A glutamate at the tip of a helix, just before the chain turns into a loop, marks this site on the HTH-type transcriptional activator hxlR from Bacteroidales. The binder is a nanobody, numbered sequentially along its chain rather than by an antibody scheme. All structures and effects on binding here are computed predictions, not measurements.

Target: MNSLQLQENLKKYTRIEDCPIRNVLSRFSSKWAMLILCVLSENEATRFNTIGKAIPDISPKVLTETLKNLETDGLVRRKLYAEIPPRVEYSLTELGQSLIPILNNLISWAMDNSAYISKRKKKKSDIH

Starting nanobody: EVQLVESGGGLVQPGGSLRLSCAASGRIDRVFKFGWFRQAPGKGRELVASISVIFNTDYYPDSVEGRFTISRDNAKRMVYLQMNSLRAEDTAVYYCAAERFLRRWDEYDYWGQGTQVTVSS

Predicted starting complex, target first:
């Protein structure tokens, strides 16, 4: 890393509005963003209503807002097919696909530890 | 280890119906997705249906949409493919497949041995 590159990197983190953690990670670390990314990873392309069926507790408003944010961030692609009636599909971009191995590691950890975490919640509840 | 065993293939007339079964055993508690693929002689392997274990959603390519239905019975550890309105071009060896880890939509870790489906007059 050369001196100019180091200085540019340090400038990126001197202000809160430039923080990659706040600006990038926060956008896909939410429950809804992570679930939507997982759903979209399972098929080449997915319709809005199919995403809603996969995540039945999400409201259409939150689904729309989250998809729009993911599209703006370059993680999700929205494609309109000019047919009658129009068909809209969502898919992961190559950048979005690059996140999937990372999410898989988190999901695998969660599956490996879910029984332990659930058992501790029951112990706290029972102590009441 | 996941093990998959297909059954239910056979000879059927055009317009007919057939139901394929896939018995899943082993470490299926971590399976994220099941799929059915087919391969005609001299052609590549083609996805015809998939079902998400996590989200309980299904997917079909246009070539079989409306004719094929994938389903699961968790208690029996079975995955099914109901094939209706069969055509000659549906003739192939059909394979059951399973994915244990989140991946690209077309990547599967475990495969069955296949069952032959022949659509002919």
């Amino acid at each position: 890393m050369n001196s100019l590159q180091l200085q540019e990197n340090l400038k990126k983190y001197t202000r809160i509005e430039d923080c990659p953690i706040r600006n990038v990670l926060s956008r896909f670390s939410s429950k809804w963003a992570m679930l939507i990314l997982c759903v979209l990873s399972e098929n080449e392309a997915t319709r809005f209503n199919t995403i809603g069926k996969a995540i039945p507790d999400i409201s259409p408003k939150v689904l729309t807002e989250t998809l729009k944010n993911l599209e703006t961030d370059g993680l999700v692609r929205r494609k309109l097919y000019a047919e009658i009636p129009p068909r809209v599909e969502y898919s992961l971009t190559e950048l979005g696909q690059s996140l999937i191995p990372i999410l898989n590691n988190l999901i695998s950890w969660a599956m490996d530890n879910s029984a332990y975490i659930s058992k501790r919640k029951k112990k706290k509840s029972d102590i009441h | 280890e996941v093990q998959l065993v297909e059954s239910g293939g056979g000879l059927v007339q055009p317009g007919g119906s057939l139901r394929l079964s896939c018995a899943a055993s082993g470490r299926i508690d971590r399976v994220f997705k099941f799929g059915w693929f087919r391969q005609a002689p001299g052609k590549g392997r083609e996805l015809v249906a998939s079902i998400s274990v996590i989200f309980n959603t299904d997917y079909y390519p246009d070539s079989v949409e409306g004719r094929f239905t994938i389903s699961r019975d968790n208690a029996k550890r079975m995955v099914y493919l109901q094939m209706n309105s069969l055509r000659a071009e549906d003739t192939a060896v059909y394979y059951c497949a399973a994915e244990r880890f989140l991946r690209r939509w077309d990547e599967y870790d475990y495969w069955g041995q296949g069952t032959q489906v022949t659509v002919s007059s």

That glutamate, target E42, initially forms hydrogen bonds with binder S52 and, through its backbone, binder K33. Nearby, CDR2 covers target C38, V39, N43 and A54. CDR1 reaches target I107, M111 and D112, while CDR3 meets C38, I100, N104 and the stretch from S41 to E44. Each mutant is made from and compared with the working design, the best so far.

What does R100->D + R104->L do in CDR3?

Prediction: The modelled interaction gets weaker. Binder R100 has no lasting contact beforehand, and R104 only grazes target S41, E94 and Q97. The mutant cannot be placed reliably, so its contacts are unknown. The loop's charge shifts considerably, but neither replacement can be blamed individually.

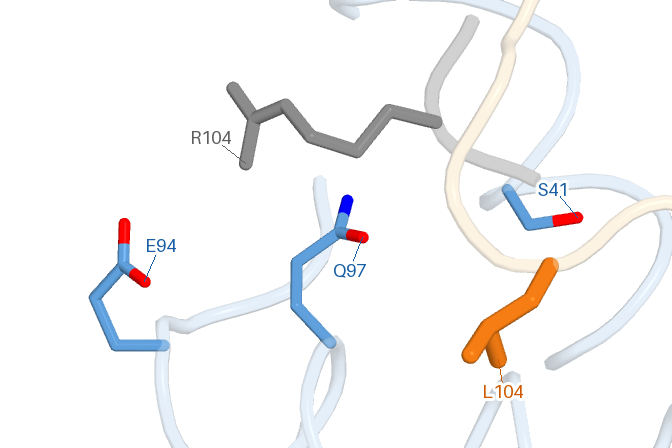
R104->L, overlaid on the earlier pose near target S41, E94 and Q97, with the old side chain gray, the new one orange and target residues blue. Only one of the repeated predictions is pictured each time, with dashes for its possible hydrogen bonds; the text counts only contacts that most of the models share.

How does D29->L + F55->Y fare?

Prediction: This pair weakens the modelled interaction. In the working design, D29 brushes target M111, while F55 rests against C38, V39, E42 and A54. No dependable pose emerges for the mutant. A tyrosine hydroxyl may suit that largely nonpolar patch poorly, though its effect is not isolated.

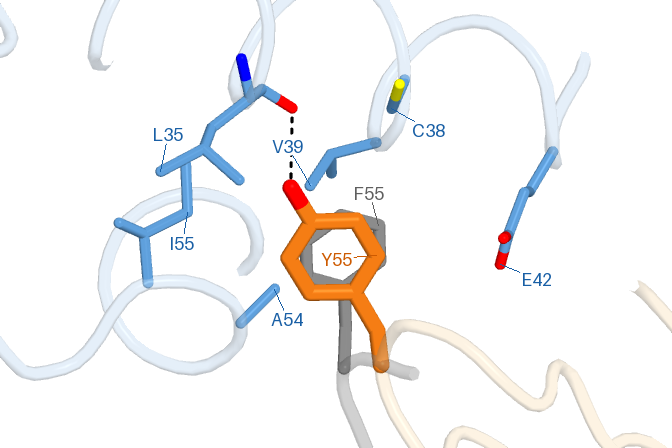
F55->Y beside target C38, V39, E42 and A54.

What follows from W105->Y in CDR3?

Prediction: A weaker modelled interaction results. Binder W105 makes a backbone-to-backbone hydrogen bond with target S41 and lies along E42, N43 and E44. The mutant's placement is uncertain, but tyrosine's smaller ring plausibly covers this turn less well than the broad indole.

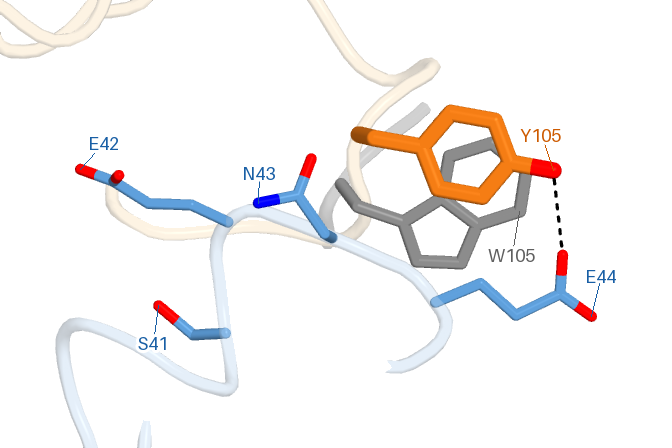
W105->Y alongside target S41, E42, N43 and E44.

What is the effect of R30->H + R104->P?

Prediction: The modelled interaction weakens. Binder R30 leans on target M111 and forms a salt bridge with D112, which a shorter, mostly neutral histidine would struggle to keep. Proline at the lightly engaged binder position 104 could also distort CDR3. With no trustworthy pose, both explanations remain open.

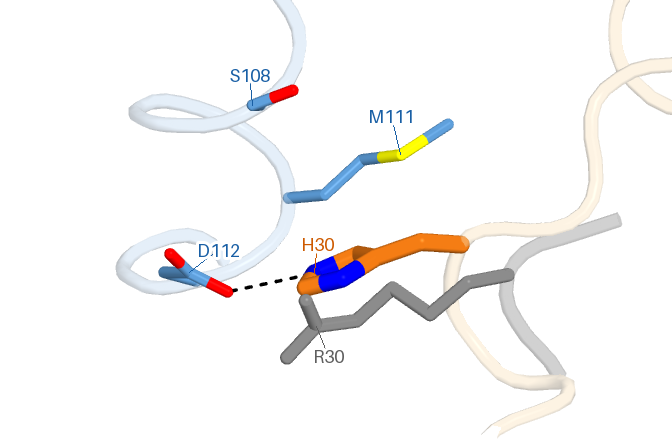
R30->H near target S108, M111 and D112.

How does the interface respond to R103->P?

Prediction: The modelled interaction becomes weaker, and the starting sequence remains the working design. Binder R103 only skims target S41 and I100, and the mutant has no reliable placement. Since proline restricts the backbone, it may disturb neighbouring binder L102, whose own backbone bonds to target N104.

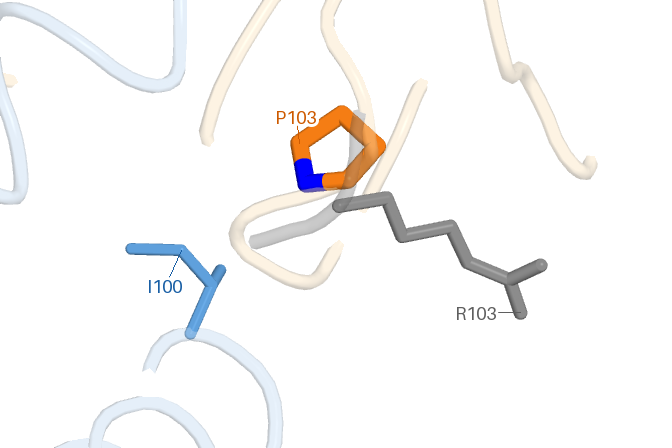
R103->P next to target I100.

What happens with T57->L + R104->L?

Prediction: The modelled interaction gets stronger, and both replacements enter the working design. In CDR2, T57 meets only target A54, whereas L57 also reaches T50 and K53. In CDR3, L104 settles against target Q97 in place of arginine's glancing contacts, and binder L102 gains contact with target L103. Leucine probably suits the carbon-rich parts of these helical side chains, although the credit cannot be divided.

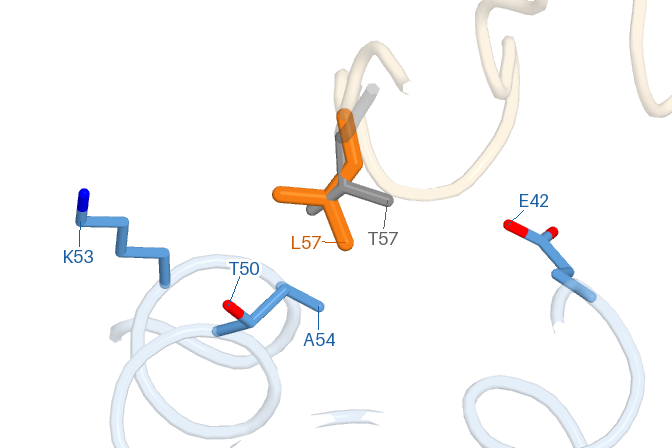
T57->L among target E42, T50, K53 and A54.

What does R100->D do alone?

Prediction: It makes the modelled interaction much weaker. Binder R100 has no regular target partner, yet the mutant cannot be positioned with confidence, so direct contacts do not explain the loss. Aspartate may upset CDR3's shape or charge balance in this particular sequence.

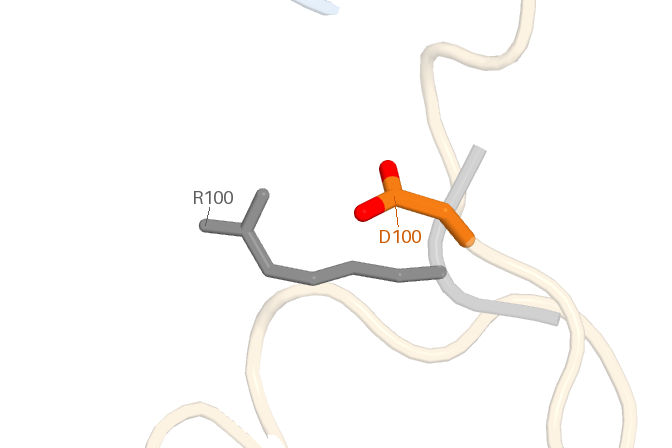
R100->D overlaid on the earlier pose, with no target residue close enough to draw.

Where does F55->M + Y59->H lead?

Prediction: The modelled interaction weakens sharply. Binder F55 covers the patch around target V39, and Y59 lies against target N43. The mutant yields no credible pose. Flexible methionine and smaller histidine may fit these surfaces less closely, but either could be responsible.

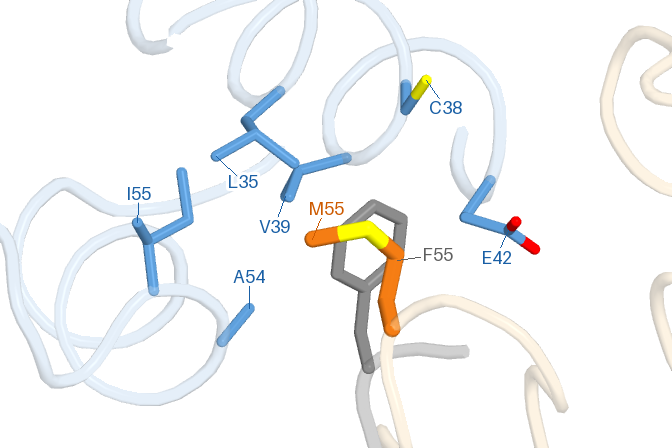
F55->M facing target L35, C38, V39, E42 and A54.

What about F55->N?

Prediction: The modelled interaction is far weaker. A small polar amide replaces the ring that contacts target C38, V39, E42 and A54, and the nanobody's placement becomes uncertain. This single replacement suggests that the patch needs substantial nonpolar cover.

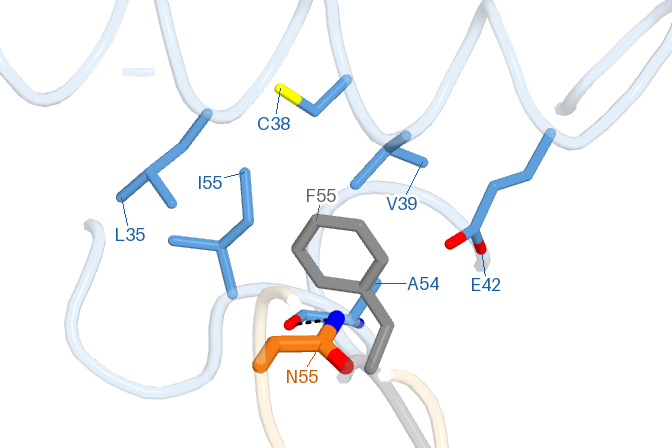
F55->N with target C38, V39, E42, A54 and I55.

How does E99->A, at the start of CDR3, affect the complex?

Prediction: It strengthens the modelled interaction and is carried forward. Neither glutamate nor alanine here contacts the target consistently. Elsewhere, binder L104 gains contact with target S41, while binder K33 loses its hydrogen bond to the E42 backbone. The benefit seems indirect, perhaps because removing the charge lets CDR3 settle differently.

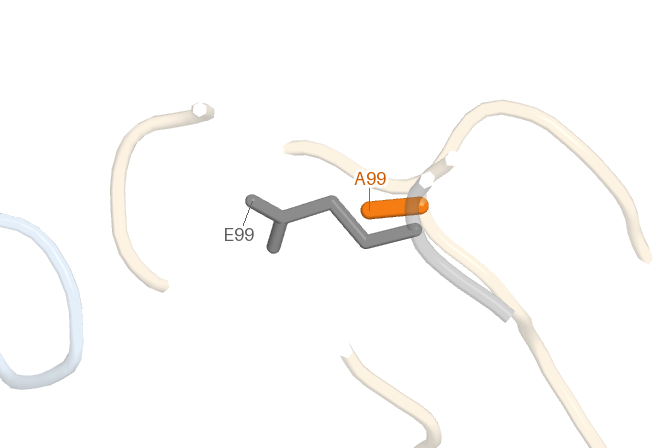
E99->A, with no target residue within drawing distance.

What comes of K33->R in CDR1?

Prediction: The modelled interaction grows stronger, so R33 joins the working design. Binder K33 by now only brushes target E42, and arginine lightly meets both S41 and E42. The clearer changes are in CDR3, where F101 gains contact with target S108 and R103 forms a hydrogen bond to target N104. The longer side chain may help position that loop while retaining the positive charge.

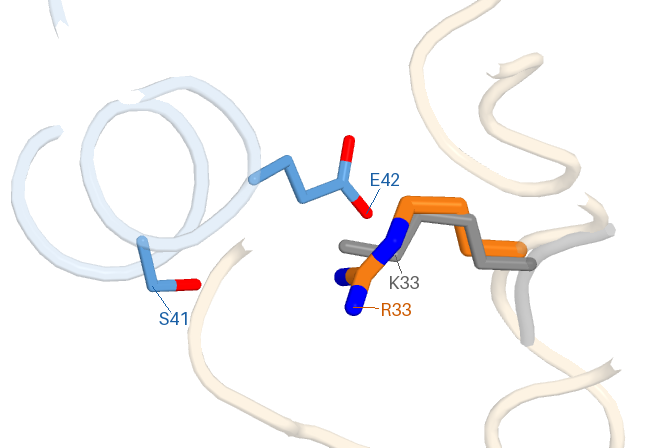
K33->R near target S41 and E42.

What is the result of Y108->F in CDR3?

Prediction: The modelled interaction becomes much weaker. Neither ring holds a contact with the target, but the interface shifts. Binder F101 loses target M111, R103 loses its bond to target N104, and L104 leaves target S41. New contacts from binder R30, F55 and F101 to target M111, L35 and N104, respectively, do not compensate. The tyrosine hydroxyl may support the loop from within the nanobody.

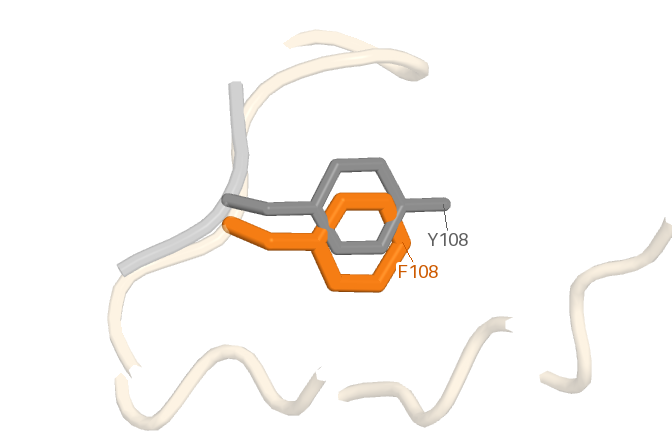
Y108->F, with no target residue near enough to show.

How does R30->E + F55->L turn out?

Prediction: The pair greatly weakens the modelled interaction. Binder E30 loses arginine's salt bridge to target D112 and may be repelled by it. L55 keeps target V39 and E42 but gives up C38 and A54. Binder F32 also loses target I107, and S52 its bond to E42, although binder R33 gains a salt bridge to E42 and F101 trades target S108 for I107. Charge reversal and reduced cover are both plausible causes.

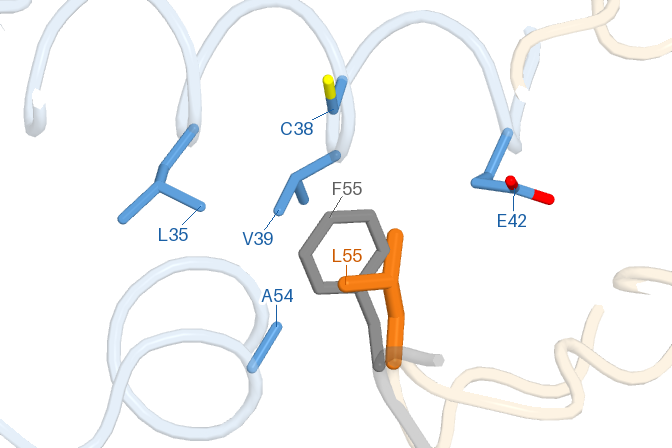
F55->L beside target L35, C38, V39, E42 and A54.

What does E107->D do in CDR3?

Prediction: The modelled interaction is essentially unchanged, and the working design keeps E107. Neither acid engages the target steadily, so shortening the side chain while preserving its charge appears to matter little.

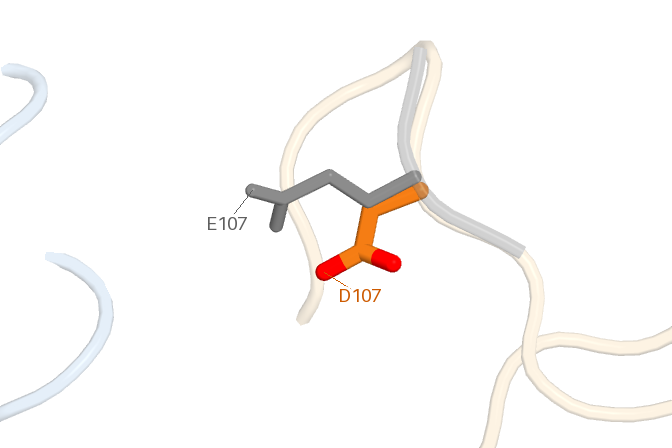
E107->D, with no target residue close enough to appear.

How does L104->T compare with the working design?

Prediction: Its modelled interaction is far weaker. Binder L104 nestles against target S41, Q97 and I100, whereas threonine merely grazes S41. Binder S52 loses its bond to target E42, and F101 loses target S108 and M111. Binder R30 gains target M111 and R33 a salt bridge to E42, without making up the difference. Threonine is probably too short and polar to span the space between these helices.

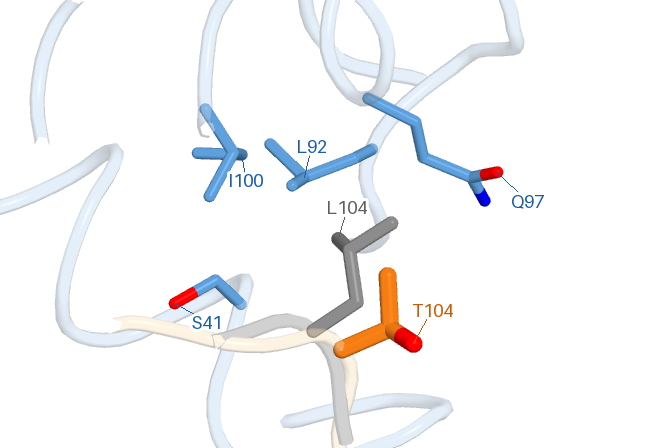
L104->T among target S41, L92, Q97 and I100.

What happens with R100->D + F101->G?

Prediction: The modelled interaction gets stronger, and both replacements are kept. Binder R100 brushes target N104 beforehand, while D100 has no persistent partner. G101 gives up phenylalanine's contacts with target S108 and M111 and only skims N104. Meanwhile, binder R30 regains target M111, and R103 exchanges its bond to target N104 for a backbone hydrogen bond to S41. Glycine may allow a loop shape that accommodates the previously unfavorable aspartate. However, A99 and R33 have also arrived since R100->D was tried alone, so glycine cannot take sole credit.

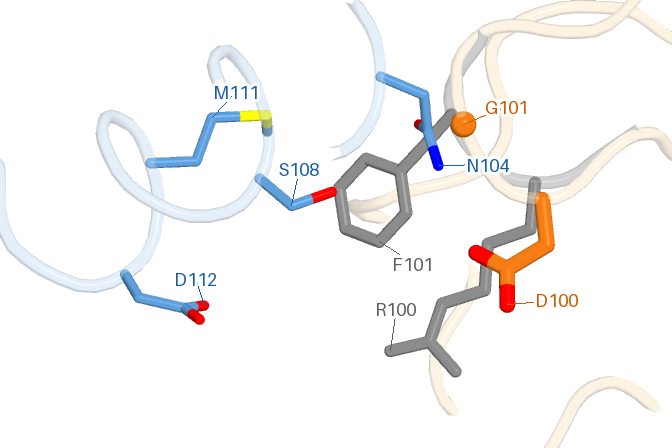
R100->D + F101->G near target N104, S108, M111 and D112.

The best design overall carries K33->R + T57->L + E99->A + R100->D + F101->G + R104->L. Its interface is predicted with confidence, and its modelled interaction is far stronger than the starting nanobody's.

Final nanobody: EVQLVESGGGLVQPGGSLRLSCAASGRIDRVFRFGWFRQAPGKGRELVASISVIFNLDYYPDSVEGRFTISRDNAKRMVYLQMNSLRAEDTAVYYCAAADGLRLWDEYDYWGQGTQVTVSS

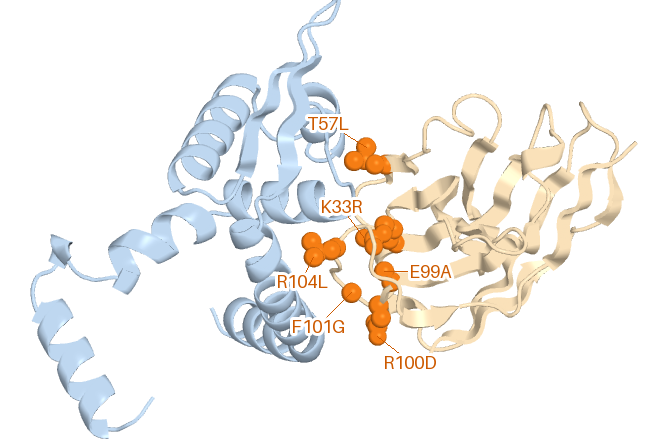
The whole final complex, with the target pale blue, the binder pale orange and side chains that differ from the start as orange spheres.

Against this target, the predictions favor broad nonpolar cover around E42, supported by hydrogen bonds. In CDR2, that means phenylalanine at 55 over target C38, V39, E42 and A54, and leucine at 57 against T50 and A54. Binder S52 bonds to E42, and Y59 rests on target N43. In CDR3, they favor leucine at 104 across target S41, Q97 and I100, and tryptophan at 105 along E42 to E44, with the backbones of binder R103 and W105 bonded to S41. Binder L102 contacts target C38, I100, L103 and N104, and binder F32 covers I107 and M111, though neither is varied. Arginine at binder position 30 supplies the positive partner for target D112.

Away from the main contacts, the predictions favor binder R33, A99 and Y108, with D100 favored only in the design that also has G101. They argue against asparagine at 55, proline at 103, threonine at 104, tyrosine at 105 and phenylalanine at 108. Less directly, the paired replacements also caution against any other departure tried from F55 and against removing the positive charge at 30.